# Changing a minibinder against a putative DNA glycosylase

The target is a putative 3-methyladenine DNA glycosylase from Actinomycetota.

Target sequence: MAEQGRRDQRVAAGQAPAVPGQGTPGRPVSRSTRRLPRSFFARPSPEVGPDLLGRILARRLGDGTLLTARIVETEAYQEDDPASHSYRGRTNRTEVMFGPPGHAYVYFTYGMHHCVNVVTGSSGEGSAVLLRAAEPLEGLEEMARRRGTDDPRALCSGPGRLCQAMGIARNENGVDLVRGRELWLLEGSPVPASGIGVGPRVGITSGTERPWRFSVRGDRYVSRVRPAEPVRGSR

Starting binder sequence: MTIAELEAEIRRLDALEDRLLEIFHRAHPDSEVPPGGEDITEDEVVRQGGFELEEVRIMRAVMRRRDAVEAELEAARRAAQ

The predicted pose of the binder on its target:
């Protein structure tokens, strides 16, 4: 499973630099442009979830285009959580979720969208954080083209919108967010606890008591929450 | 089917899902993303996402076929160990 096609010599342009030193050429490296280290992700998902707010998701497309967005909404999932894909254990689908932290877990849903998660905890633990919404920063024209809209609030304001805007799909499942060159996270400007909204997760029917949806309080790029219509498990 | 054939079929179905998704999203550029969850109904996807019911049903048929092939692959790998 170490085979992801990102080995530094195999595709001449594929090697990611070491985490420190990702700054703008000719300037001192800013904390806001430094990659998040693996130790950031090697924590329980309900700790990583709020701590991801204000961090910057970066995506390099195959043609070299760079897209960036500031994370404004996340959800946490753990193995003992009935809402988690990992609740029933390790399967081919959830294998990435049980792997090393700091890897992307991407899946396609019956809602006709992909979702991107960040694996957390330790290897052998099935935990992750779903990236639900972000404020677009760089590459807005490309995001708009992919989304079919020029409204910046409609580009990344939901988990499927985020993946569509940033070109995140099946091929990004399992990529290394710490050492890879396709998808990664930067320190950005973390949100203090007073600016974090905490609430129930969206679109689940079990484990609903866990307050593991985190958002930047009052941020206009947070997804809209749709109230569930009446009957769970109907049909 | 052999393990290699099952793996190839999964890749083909993945590519089909990706192409269908692109087609359906292009047809509905103003669609909203429905809330997540694997239990979302066809009616909810239509209502919340703005897709046509036939589009949702086509996609779900492909997804069900892919799930069946993946289950067969898991069984074949288990039998080979």
């Amino acid at each position: 499973m170490a085979e992801q096609g990102r080995r530094d010599q195999r595709v001449a342009a594929g090697q990611a630099p070491a985490v420190p030193g990702q700054g703008t050429p000719g300037r001192p490296v800013s904390r806001s442009t430094r990659r998040l280290p693996r130790s950031f992700f090697a924590r329980p998902s309900p700790e990583v979830g709020p701590d991801l707010l204000g961090r910057i998701l970066a995506r390099r497309l195959g043609d070299g285009t760079l897209l960036t967005a500031r994370i404004v909404e996340t959800e946490a999932y753990q193995e003992d959580d009935p809402a988690s894909h990992s609740y029933r254990g390790r399967t081919n689908r959830t294998e990435v979720m049980f792997g090393p932290p700091g890897h992307a877990y991407v899946y396609f849903t019956y809602g006709m969208h992909h979702c991107v998660n960040v694996v957390t905890g330790s290897s052998g633990e099935g935990s992750a954080v779903l990236l639900r919404a972000a404020e677009p920063l760089e590459g807005l024209e490309e995001m708009a083209r992919r989304r079919g809209t020029d409204d910046p609030r409609a580009l990344c304001s939901g988990p499927g919108r985020l993946c569509q805007a940033m070109g995140i799909a099946r091929n990004e499942n399992g990529v290394d967010l710490v050492r890879g060159r396709e998808l990664w996270l930067l320190e950005g400007s973390p949100v203090p606890a007073s600016g974090i909204g905490v609430g129930p997760r969206v679109g689940i029917t079990s484990g609903t008591e866990r307050p593991w949806r985190f958002s930047v309080r009052g941020d206009r790029y947070v997804s809209r929450v749709r109230p569930a219509e009446p009957v769970r498990g109907s049909r | 089917m052999t393990i290699a054939e099952l793996e190839a079929e999964i890749r083909r179905l993945d590519a089909l899902e990706d192409r269908l998704l692109e087609i359906f999203h292009r047809a509905h550029p103003d669609s909203e993303v429905p809330p997540g969850g694997e239990d979302i109904t066809e009616d909810e996807v239509v209502r919340q996402g703005g897709f046509e019911l036939e589009e949702v049903r086509i996609m779900r048929a492909v997804m069900r076929r892919r799930d069946a092939v993946e289950a067969e692959l898991e069984a074949a790998r288990r039998a080979a160990q």

All structures here, and every gain, loss or tie in binding, are computed rather than measured.

## 1. P35K

Binder loop residue P35 rests against target V202. What is the predicted net effect of P35K on binding, with the starting design as the baseline?

Result: Essentially none, so the baseline stands. The lysine only grazes target H113 and G203, apparently finding no partner for its charge.

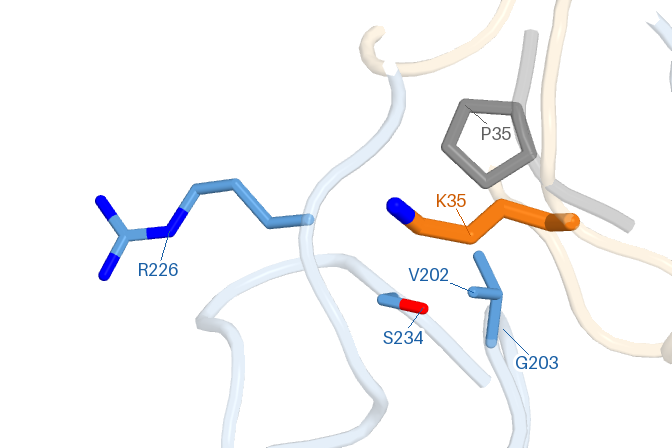
P35K, with the old side chain gray, the new one orange, and target V202, G203, R226 and S234 blue. Here and below, any dashes link polar atoms that lie close in one sampled model; the discussion ignores those that don't recur across predictions.

## 2. P34T+P35H

In the binder loop, P34 touches target G111 and P35 touches target V202. What is the verdict on P34T+P35H?

Result: Favourable: predicted binding improves, and this variant becomes the baseline. The binder shifts, its T34 backbone hydrogen-bonding to target R132 while H35 meets target G203. The binder backbone at P29 and D30 also bonds to target R147 and R161. Removing two rigid prolines may let the loop settle against these arginines, though this variant cannot separate the changes.

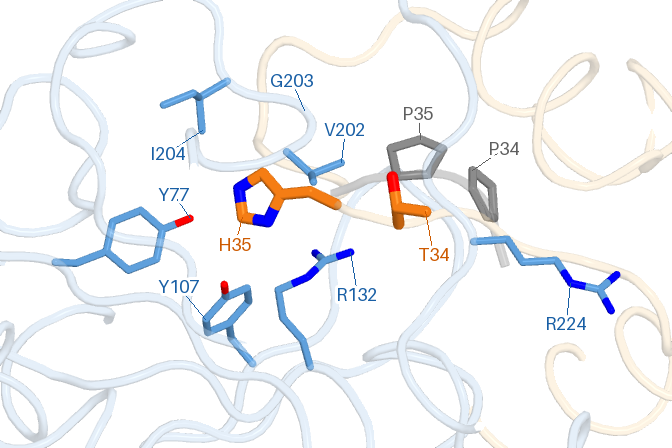
P34T+P35H among target residues including R132, V202 and G203.

## 3. D67W

D67, in binder helix 3, only brushes target Y110. Is D67W expected to increase affinity?

Result: No; little difference is expected, and D67 stays. The tryptophan lies against target Y110, but binder R66 and E74 lose their packing with target R170 and N92. Gains and losses may cancel.

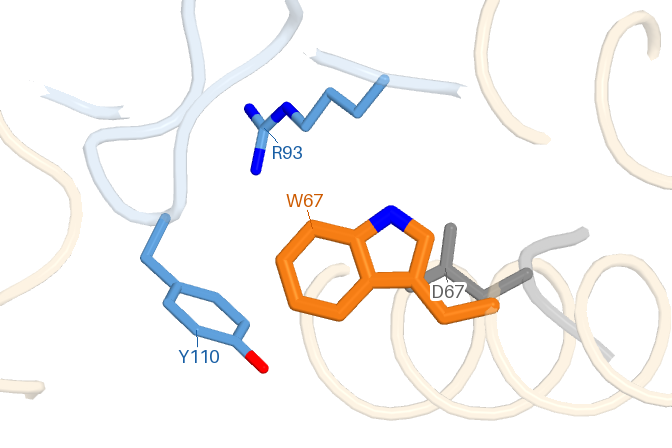
D67W with target R93 and Y110.

## 4. H25N

H25, in binder helix 1, hydrogen-bonds to the backbone of target M112 and touches target Q164. Is the H25N variant predicted to bind more strongly or more weakly than the baseline?

Result: More strongly, and N25 is carried forward. The smaller asparagine keeps the Q164 contact but lacks the hydrogen bond, so the contacts do not explain the gain.

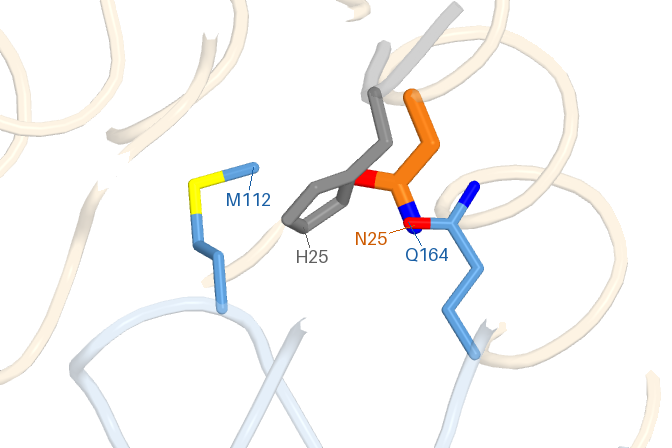
H25N with target M112 and Q164.

## 5. E44Q

E44, in binder helix 2, lies against target E229. Can E44Q be regarded as beneficial for engaging the target?

Result: No, it is predicted to be detrimental and is dropped. The glutamine makes no lasting target contact. Removing a negative charge beside another might seem helpful, and the reason for the loss is unclear.

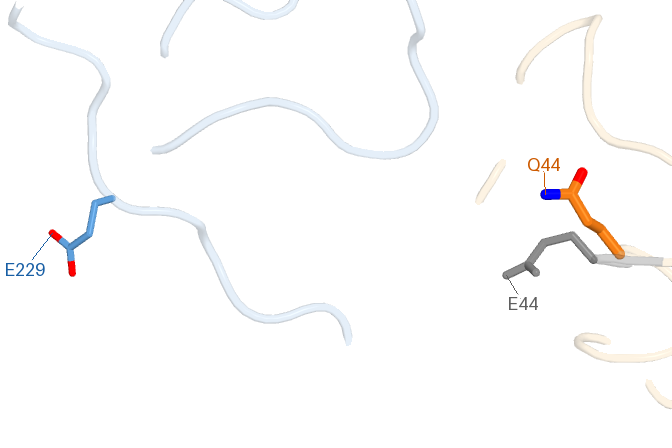
E44Q with target E229.

## 6. M59L+R60I

In binder helix 3, M59 nestles against target F108 and M112, while R60 lies along target Y110 and hydrogen-bonds to its backbone. What is the net effect of M59L+R60I?

Result: A large net loss in predicted binding; neither change is kept. Both new residues touch the same partners, but an isoleucine side chain cannot donate the hydrogen bond, and binder V45 leaves target M112. The missing bond, the branched shapes or both may be responsible.

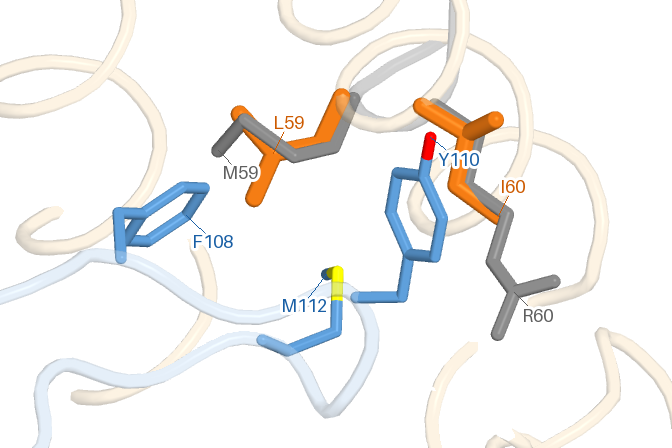
M59L+R60I with target F108, Y110 and M112.

## 7. M59K

Binder M59 offers a flexible, nonpolar side chain to target F108 and M112. What is the verdict on M59K?

Result: Unfavourable, with much weaker predicted binding, so M59 stays. Lysine reaches the same pair, but placing a charge on this hydrophobic patch probably carries a heavy cost in lost hydration.

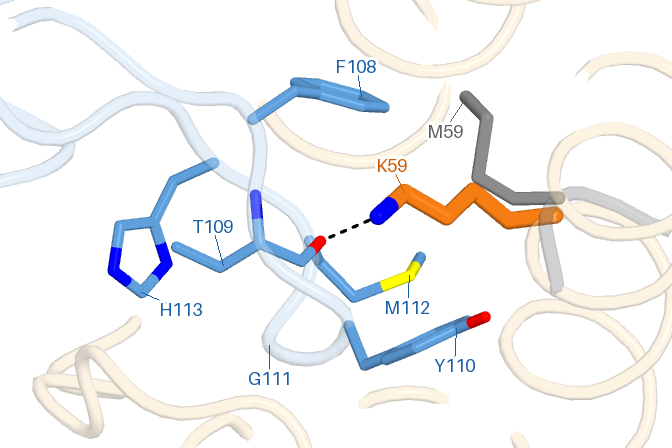
M59K beside target residues F108 through H113.

## 8. G36A

Binder loop residue G36 skims target Y107, T109 and V202. Is G36A expected to increase affinity?

Result: Yes, an increase is expected, and A36 joins the baseline. Alanine adds light contacts with target C115 and L130, while binder E32 and E38 now press against target R224 and R93. The methyl group may fill a small hollow or steady the loop.

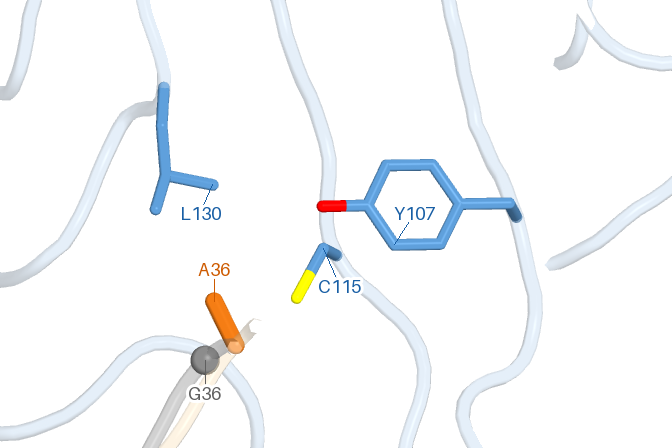
G36A with target Y107, C115 and L130.

## 9. H35P

Binder H35 touches target G203 and hydrogen-bonds to its backbone, while its own backbone bonds to target H113. Is the H35P variant a stronger or weaker binder than the baseline?

Result: Far weaker, by prediction, so H35 stays. Proline touches target V202 and G203 and keeps the H113 bond, but loses the bond to G203. This reversal isolates the histidine and suggests that its polar ring helps anchor the loop.

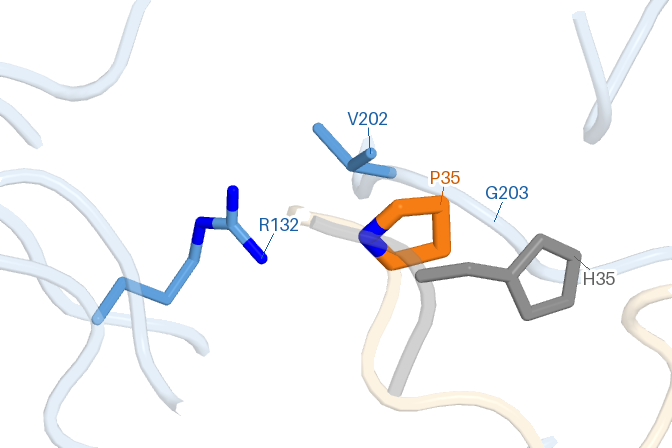
H35P with target R132, V202 and G203.

## 10. T34E+E44Q

The backbone of binder T34 hydrogen-bonds to target R132, and binder E44 now just grazes target R226. Can T34E+E44Q be regarded as beneficial?

Result: No, it is predicted to be highly detrimental, and the baseline holds. Binder E34 keeps the backbone bond and adds a salt bridge to R132, while Q44 has no stable target partner. These contacts do not account for so large a loss.

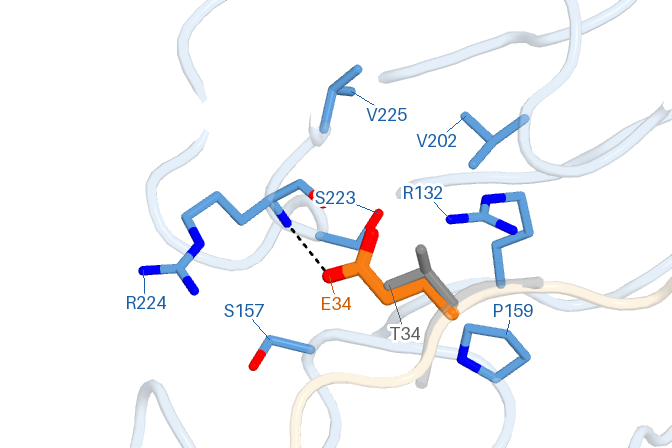
T34E among target residues including R132, P159, V202 and R224.

## 11. E38L+R60Y

Binder loop residue E38 touches target H85 and forms a salt bridge with target R93; binder R60 bonds to the target Y110 backbone. What is the net effect of E38L+R60Y?

Result: A net loss in computed binding, so both changes are dropped. Tyrosine preserves the packing and hydrogen bond with Y110, whereas leucine retains only H85. The missing salt bridge is a plausible cause, though neither change is isolated.

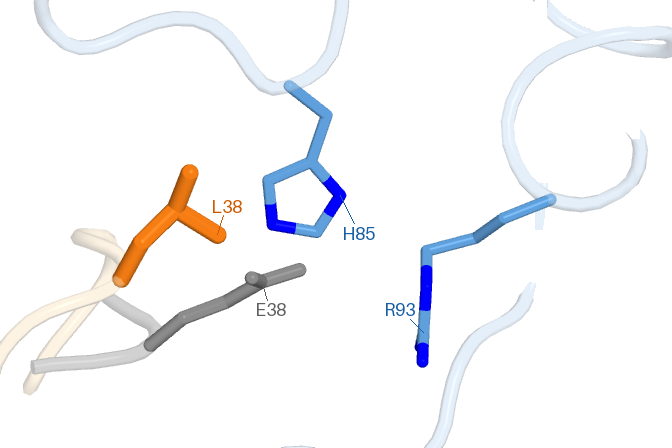
E38L with target H85 and R93.

## 12. R60K

Binder R60 holds target Y110 through packing and a hydrogen bond to its backbone. What is the verdict on R60K?

Result: Unfavourable, with weaker modelled binding; R60 remains. Lysine keeps the charge and the packing but loses the bond, suggesting that arginine's reach and hydrogen-bonding geometry matter beyond its charge.

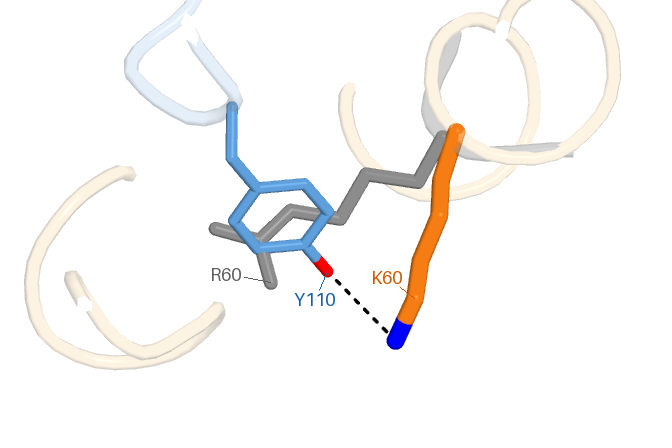
R60K with target Y110.

## 13. T34E

Binder T34 engages target R132 through the loop backbone. Is T34E alone expected to increase affinity?

Result: No; a decrease is expected, and T34 stays. Glutamate forms a salt bridge with R132 and touches target V202, but the backbone bond disappears, as does the bridge from binder E32 to target R224. Variant 10 keeps both and still loses, so a longer, charged side chain may simply fit poorly here.

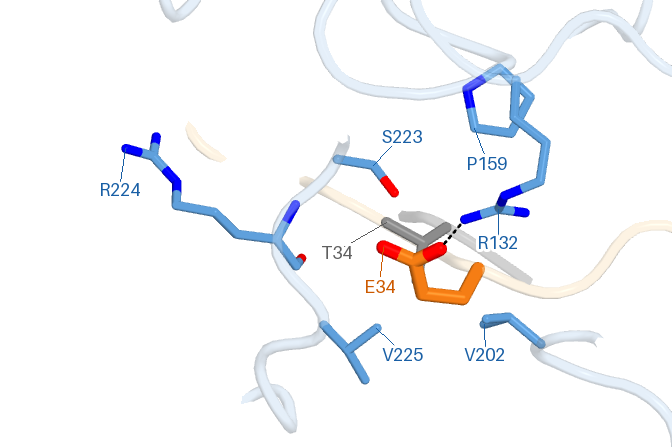
T34E with nearby target residues including R132, V202 and R224.

## 14. E38P

Binder E38 sits against target H85 and pairs with target R93. Is the E38P variant a stronger or weaker binder than the baseline?

Result: Much weaker in the prediction, so E38 is retained. Proline touches target Y110 instead, the binder shifts, and its E32 and H35 lose bonds to target R224 and H113. Besides removing the charge, proline probably distorts the loop.

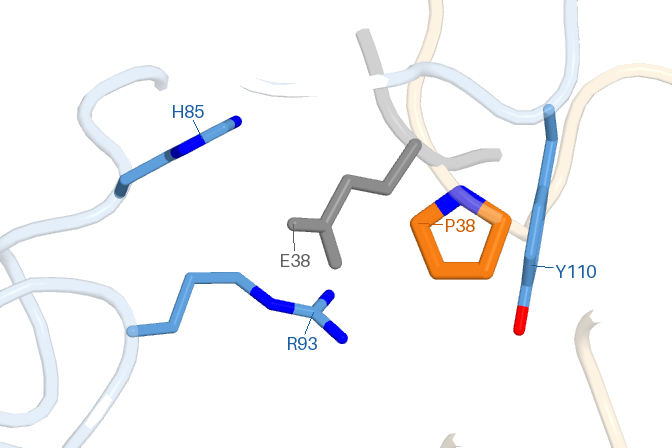
E38P with target H85, R93 and Y110.

## 15. V33L

Binder loop residue V33 fits against target G111 and H113. Can V33L be regarded as beneficial?

Result: No, it is predicted to be strongly detrimental, and V33 stays. Leucine touches target H113, G160 and R161 and gains a backbone bond with G160. However, it leaves target G111, and binder E32 loses its salt bridge to target R224. The extra bulk may displace the neighbouring loop residues.

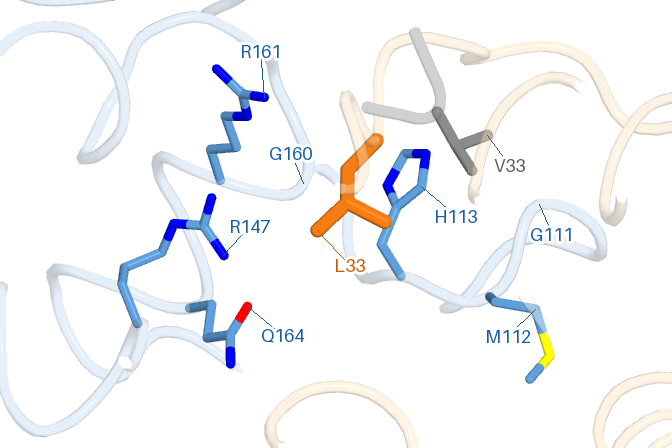
V33L among target residues including G111, H113, G160 and R161.

## 16. M59I

Binder M59 extends from helix 3 to target F108 and M112. What is the net effect of M59I?

Result: A net loss in predicted binding, leaving the baseline intact. Isoleucine is nonpolar and touches both partners, so the unbranched methionine may just mould to them better.

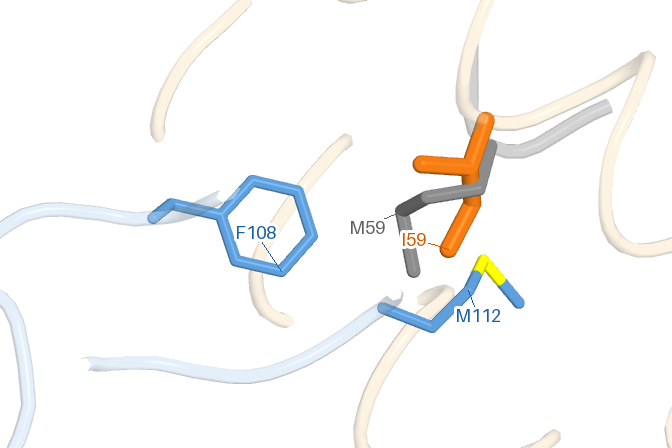
M59I with target F108 and M112.

## What the predictions favor

The best design carries H25N+P34T+P35H+G36A. Its interface is modelled with confidence, and it is predicted to bind far better than the start.

Final binder sequence: MTIAELEAEIRRLDALEDRLLEIFNRAHPDSEVTHAGEDITEDEVVRQGGFELEEVRIMRAVMRRRDAVEAELEAARRAAQ

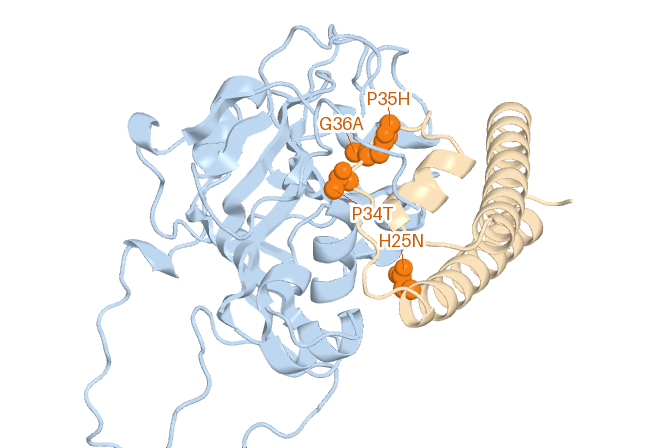
The final complex, with the target pale blue, the binder pale orange, and side chains that differ from the start as orange spheres.

The predictions favor nonpolar cover for target F108, Y110 and M112. Binder L21, F24, I40, V45, F51 and M63 contribute but are untested. Among the residues tried there, methionine does best at binder position 59 and arginine, bonding to the target backbone, at 60. Asparagine is preferred to histidine at 25, and glutamate to glutamine at 44.

In the binder loop, they favor compact valine at 33, threonine at 34, hydrogen-bonding histidine at 35, alanine at 36, and glutamate at 38 facing target R93. They argue against charge or branching at 59, lysine at 60, leucine at 33, glutamate at 34, and proline at 35 or 38, even where such a change adds contacts.